Designing a nanobody against a CSD domain-containing protein

The target is a CSD domain-containing protein from Sphingomonadales: MSHFGKIKWYNSGKGSGTILPEEGGDALPFRKSDLQQEGQEPKSDQRYSYETSEVDGGKKRAVNLRQQGESQTVEEQARAQQG

The starting nanobody, numbered sequentially along its chain, is: QVQLVESGGGLVQPGGSLRLSCAASGFSFASGDIPEMGWFRQAPGQGLEAVAAIDLLFGDTYYADSVKGRFTISRDNSKNTLYLQMNSLRAEDTAVYYCAAAGPDIPRFSPDADYWGQGTLVTVSS

Predicted structure:
């Protein structure tokens, strides 16, 4: 199941970051290897889609991260809802 | 406000062991806001030396060459506490050991970490 969130922070030297779910809840950690788009360095506040994966101890992480190419404009969002 | 308080230092003979603790307050290890913690040490008259670091997000650990195989960094999220298990101690391990916490923008092993404890003295002497 895909989710959406905004990057809280990312550091390429550490190879990790966290993403804050739009649904609420605690930020989820992710690794550089979970970024699906070549050459992209996530930056704070950028919107990504992701999936959750459960690690040992029942903790969640974000995997399969993809940057949303753009935020939808208000007009695009209104059209989609009418449609 | 973030506080780090070290304990567990003392006098030990060469070849002995000690376990250092660093109790953290003002943030949660589980939050991801402070993604890295580590131990530094400073021998008398020497500069600050990085010893070990742990990634609080995934638990990955990193060690200075001088301590690999002898020291183990770990944490307990339920106690919000960082540990350094020091085995096979040598005279050159004598130092004040500092716990440090670093925000996302601070490189691993950087002496510019955001938060520091007061230090705990480890003396290795026969």
């Amino acid at each position: 199941m895909s989710h959406f969130g905004k990057i809280k922070w990312y550091n390429s030297g550490k190879g990790s970051g966290t993403i804050l779910p739009e649904e609420g809840g605690d930020a989820l950690p992710f690794r550089k290897s979970d970024l699906q788009q070549e050459g992209q360095e996530p930056k704070s506040d950028q919107r990504y889609s992701y999936e959750t994966s459960e690690v040992d101890g029942g903790k969640k992480r974000a995997v399969n991260l993809r940057q949303q190419g753009e935020s939808q404009t208000v007009e695009e969002q209104a059209r989609a809802q009418q449609g | 406000q973030v506080q780090l308080v070290e304990s567990g230092g003392g006098l030990v003979q060469p070849g002995g062991s000690l376990r250092l603790s660093c109790a953290a307050s003002g943030f949660s290890f589980a939050s991801g806001d402070i993604p890295e913690m580590g131990w530094f040490r400073q021998a008398p008259g020497q500069g600050l030396e990085a010893v070990a670091a742990i990634d609080l997000l995934f638990g990955d650990t990193y060690y200075a060459d001088s301590v690999k195989g002898r020291f183990t960094i770990s944490r307990d999220n339920s106690k919000n506490t960082l540990y350094l298990q020091m085995n096979s101690l040598r005279a050159e391990d004598t130092a004040v050991y500092y716990c440090a916490a670093a925000g996302p923008d601070i490189p691993r092993f950087s002496p510019d970490a955001d938060y520091w404890g007061q230090g705990t003295l480890v003396t290795v002497s026969s």

All structures and outcomes here are computed predictions, not measurements.

What does F58W do in the binder's CDR2 loop? It is predicted to improve binding, and the candidate becomes the running best. Like phenylalanine, tryptophan rests against target P29, F30, R31 and R61, but its ring can also donate a hydrogen bond, and one forms with target S16. That may outweigh the loss of a salt bridge between binder D60 and target R31.

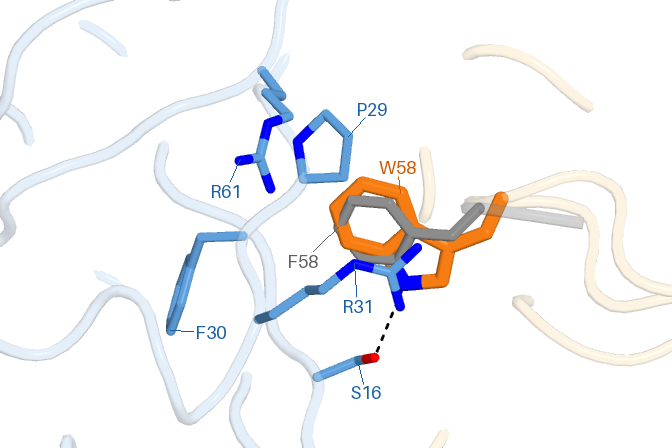
F58W, with the old side chain in gray, the new one in orange, and target S16, P29, F30, R31 and R61 in blue. These views use one predicted model apiece and draw its polar contacts as dashes; the discussion ignores those that don't recur across predictions.

How does L57I+W58K fare in the same loop? It scores far below the running best. Binder L57 had touched target W9, T18 and P29, but this candidate cannot be placed reliably on the target. Lysine may be unwelcome near target R31 and R61, though the two changes cannot be judged separately.

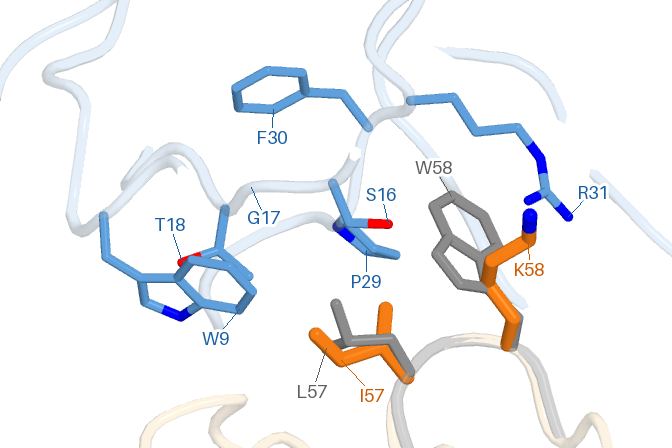
L57I+W58K laid onto the earlier design's pose, near target W9, T18, P29 and R31.

What about W58F+I106S, spanning CDR2 and CDR3? This candidate is expected to be a weaker binder. Serine keeps the backbone hydrogen bond that isoleucine made to target K14. Position 58, however, loses its bond to target S16, and binder P104 loses one to K14. Both arrived with W58, so its removal is the likelier cause.

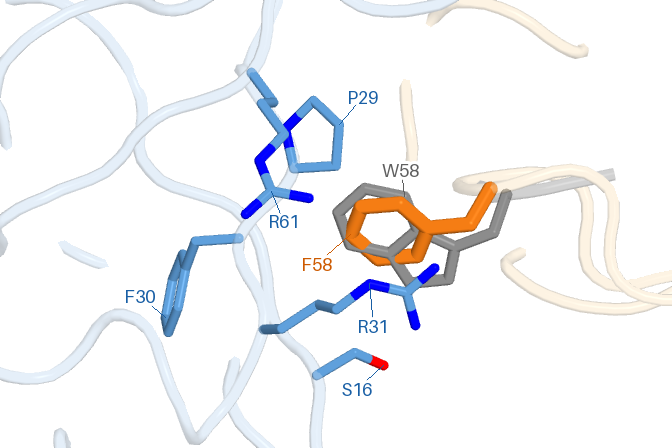
W58F beside target S16, P29, F30, R31 and R61.

And W58D on its own? It is predicted to impair binding severely, and no reliable bound structure emerges. Aspartate could in principle pair with target R31 or R61, but a complementary charge apparently cannot replace a broad ring lying across this patch.

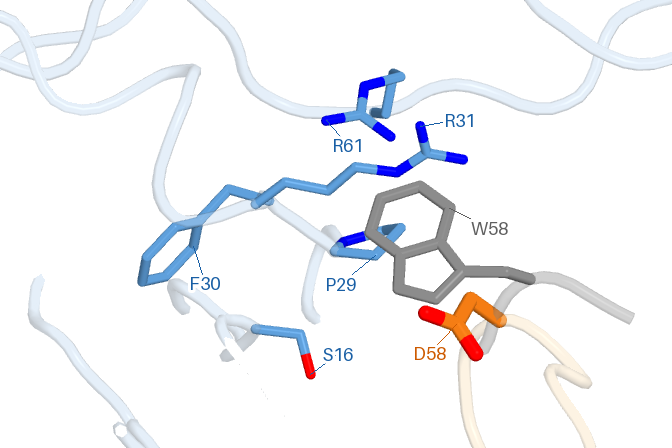
W58D with target S16, P29, F30, R31 and R61.

What happens with G32Y in CDR1? It scores above the running best and is carried forward. Glycine offered only a backbone hydrogen bond to target W9. Tyrosine keeps that bond and lays its ring against target T18 and P29, while binder L57 gives up touching T18. The added surface coverage probably explains the gain.

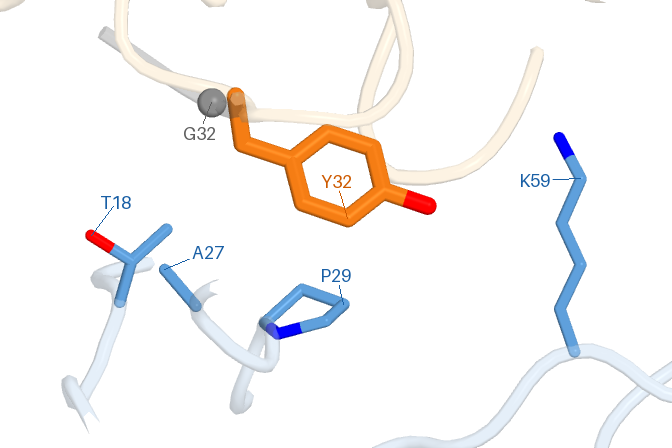
G32Y near target T18, A27, P29 and K59.

Where does P104W+I106R in CDR3 lead? The pair is predicted to improve binding, and both changes are kept. Proline lay against target W9, whereas tryptophan spreads over W9, N11, K14, S16, G17 and T18, retaining the backbone hydrogen bond to N11 but not the one to K14. Arginine at 106 makes the same backbone bond to K14 as isoleucine did.

Nearby contacts shift too. Binder D33 gains a hydrogen bond to target W9 as Y32 loses its own, binder P35 stops resting on W9, and binder E36 loses its salt bridge to target K14. The wider ring is a plausible source of the gain, but this candidate alone cannot assign the credit.

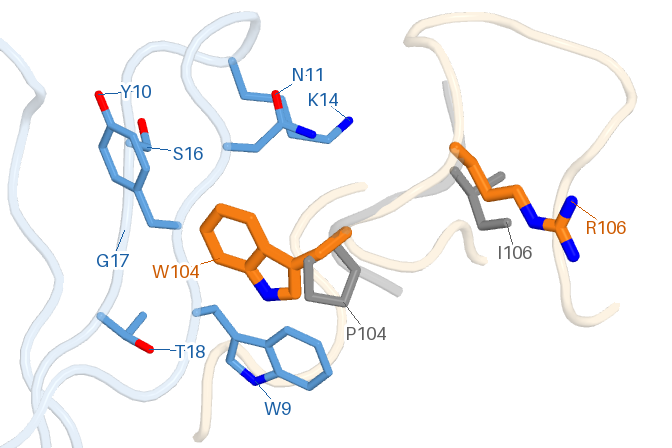
P104W+I106R among target W9, N11, K14, S16, G17 and T18.

What comes of L57G+W58R in CDR2? The candidate is expected to be a much weaker binder, with no dependable placement on the target. It removes both the leucine touching target P29 and the neighboring ring, and adds a positive charge where target R31 and R61 would be close. Any of these could contribute.

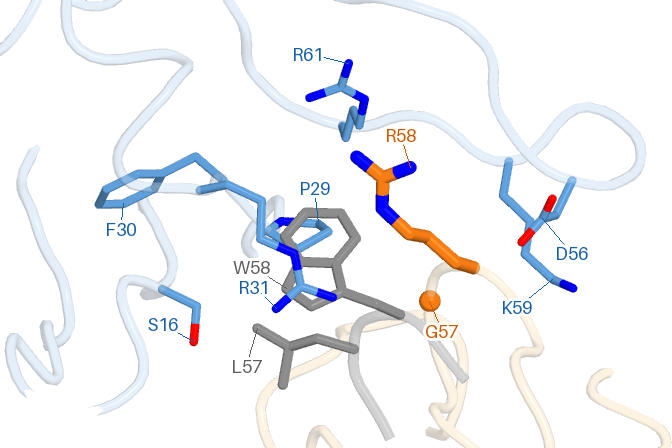
L57G+W58R near target S16, P29, F30, R31 and R61.

How does Y32W in CDR1 compare? It scores far below the running best. Tryptophan still reaches target T18 but loses tyrosine's contact with P29, suggesting that the larger ring fits this spot poorly. Binder framework residue R75 is no longer close to the similarly charged target K59, yet any relief from that seems insufficient.

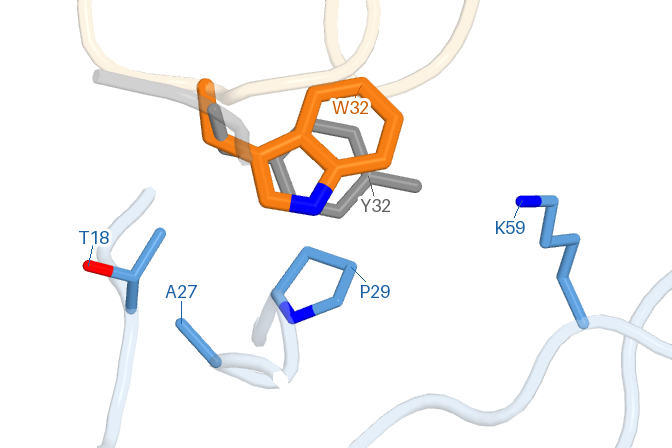
Y32W beside target T18, A27, P29 and K59.

What is the effect of W58A? It is predicted to impair binding greatly, leaving no trustworthy bound arrangement. Alanine's methyl group can neither span target P29, F30, R31 and R61 nor form a hydrogen bond with S16. Because it adds no charge, the result suggests that losing the ring is damaging in itself.

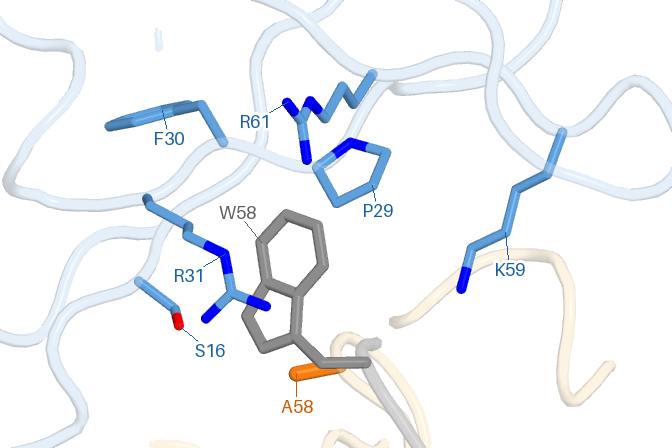
W58A laid onto the earlier design's pose, with target S16, P29, F30, R31 and R61.

What if W104P restores the original proline in CDR3? The candidate scores below the running best. Proline keeps contact with target W9 and the backbone bond to N11, but the wider coverage disappears. Binder Y32, P35 and L57 regain contacts with W9, while D33 loses its bond there. Since R106 stays in place, this comparison isolates a predicted benefit from tryptophan at 104.

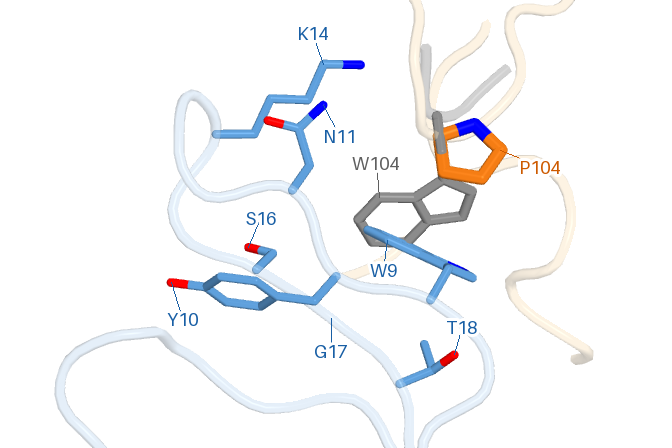
W104P among target W9, N11, K14, S16, G17 and T18.

How about W58F+R108F, in CDR2 and CDR3? This is expected to give a weaker binder. Binder R108 sat near the positive target K14, and phenylalanine removes that charge while only grazing the lysine. Salt bridges also return between binder E36 and target K14, and between binder D60 and target R31. Position 58 loses its hydrogen bond to target S16, however, which may matter more than these electrostatic gains.

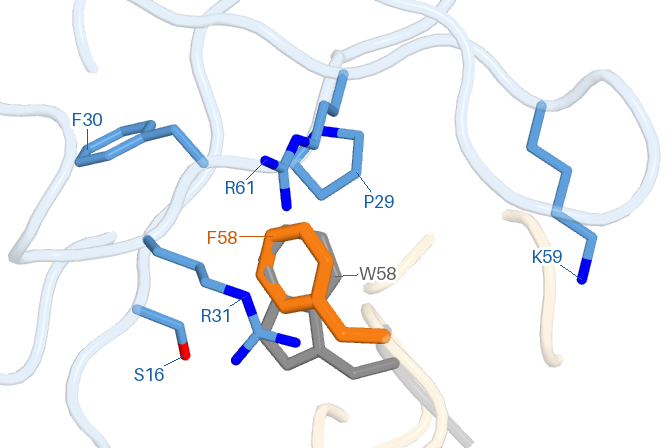
W58F near target S16, P29, F30, R31, K59 and R61.

What does L57W+R108Y do in those same loops? It scores far below the running best. Leucine had touched target P29 and arginine lay near target K14, but the new complex is too uncertain for contacts to explain the result. A second tryptophan beside binder W58 might crowd CDR2, although neither change is tested alone.

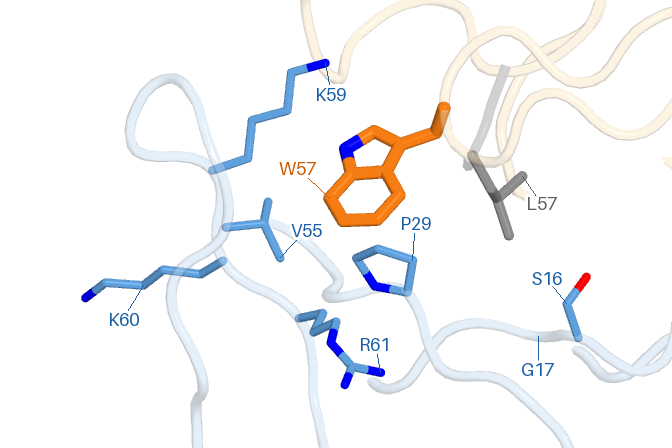
L57W with target S16, G17, P29, K59 and R61.

What follows from Y32G+W58F, which restores two starting residues? It is predicted to impair binding sharply. Glycine only brushes target W9 and T18, where tyrosine had covered T18 and P29. Phenylalanine still occupies its patch but makes no hydrogen bond to target S16. Binder W104 also trades target T18 for Y10, and the returning salt bridge from binder D60 to target R31 apparently cannot compensate.

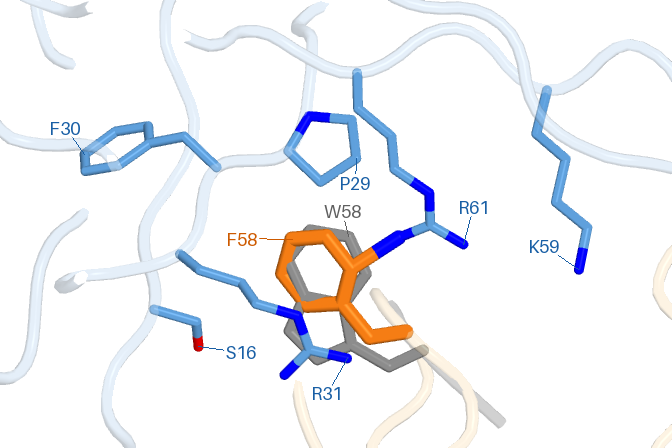
W58F alongside target S16, P29, F30, R31, K59 and R61.

How does D33E+R106N, in CDR1 and CDR3, turn out? The candidate is expected to be a far weaker binder. Aspartate had formed a salt bridge with target K8 and a hydrogen bond with W9, while glutamate, just one carbon longer, finds no lasting contact. Asparagine preserves the backbone bond from 106 to target K14. That points toward position 33, without proving it responsible.

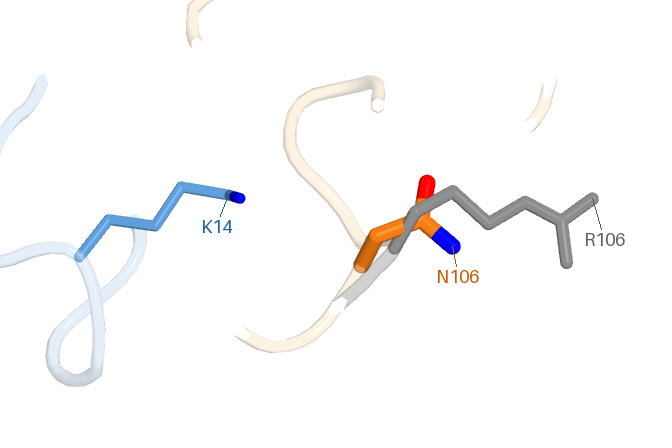
R106N beside target K14.

What about Y32G alone? It scores below the running best. The ring's contacts with target T18 and P29 give way to glancing ones with W9 and T18, supporting a role for the tyrosine side chain. The drop is smaller than with Y32G+W58F, which suggests that tryptophan at 58 makes its own contribution.

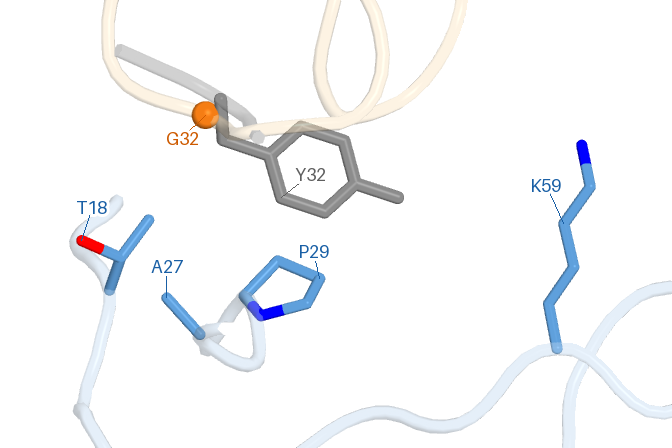
Y32G near target T18, A27, P29 and K59.

What does R108Q do in CDR3? It scores about level with the running best and is not kept. Glutamine removes the positive charge near target K14 but makes almost no contact itself, so the apparent repulsion from arginine probably costs little.

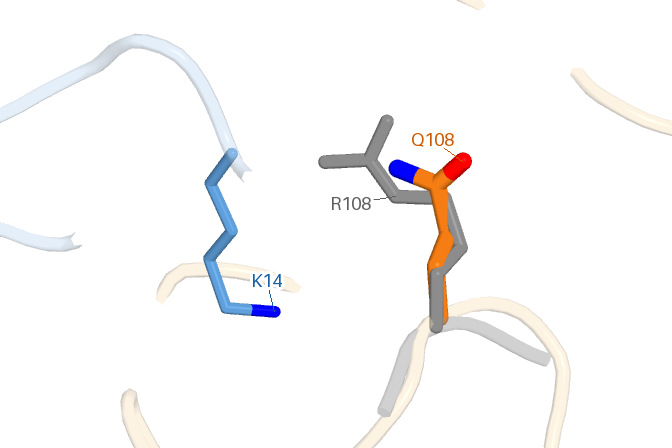
R108Q beside target K14.

The best design overall carries G32Y+F58W+P104W+I106R. It scores far above the starting nanobody, and its interface is predicted with moderate confidence.

Its sequence is: QVQLVESGGGLVQPGGSLRLSCAASGFSFASYDIPEMGWFRQAPGQGLEAVAAIDLLWGDTYYADSVKGRFTISRDNSKNTLYLQMNSLRAEDTAVYYCAAAGWDRPRFSPDADYWGQGTLVTVSS

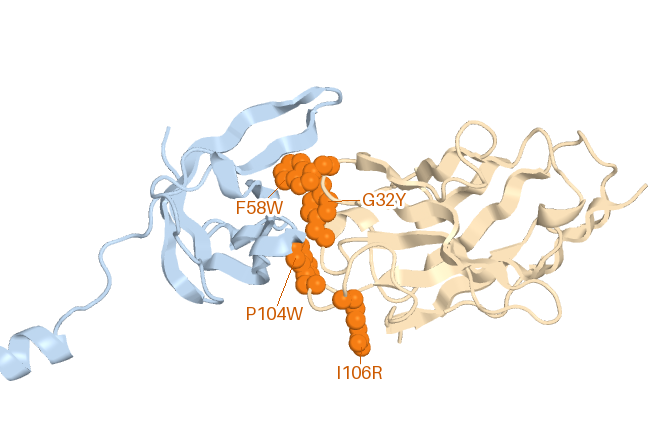
The whole final complex, with the target in pale blue, the binder in pale orange and side chains that differ from the start as orange spheres.

Against this target, the predictions favor a well-fitted aromatic side chain in each binding loop. Tyrosine at binder position 32 covers target T18 and P29. Tryptophan at 58 lies across target P29, F30, R31 and R61 while forming a hydrogen bond to S16. Tryptophan at 104 spans the target surface around W9, N11, K14 and S16 through T18.

Around those rings, they favor keeping the short, acidic binder D33 next to target K8 and W9, and binder L57 against target P29, though both preferences rest on paired changes. Binder position 106 bonds to target K14 through the backbone with every residue tried, so no particular side chain is established there, and neutralizing 108 brings no clear predicted gain.

The predictions argue against small or charged residues at 58, glycine at 32 and proline at 104, and against trading W58 for phenylalanine even when salt bridges return. Nor do they reward bulk alone: tryptophan is favored at 58 and 104, but position 32 does much better with the smaller ring of tyrosine.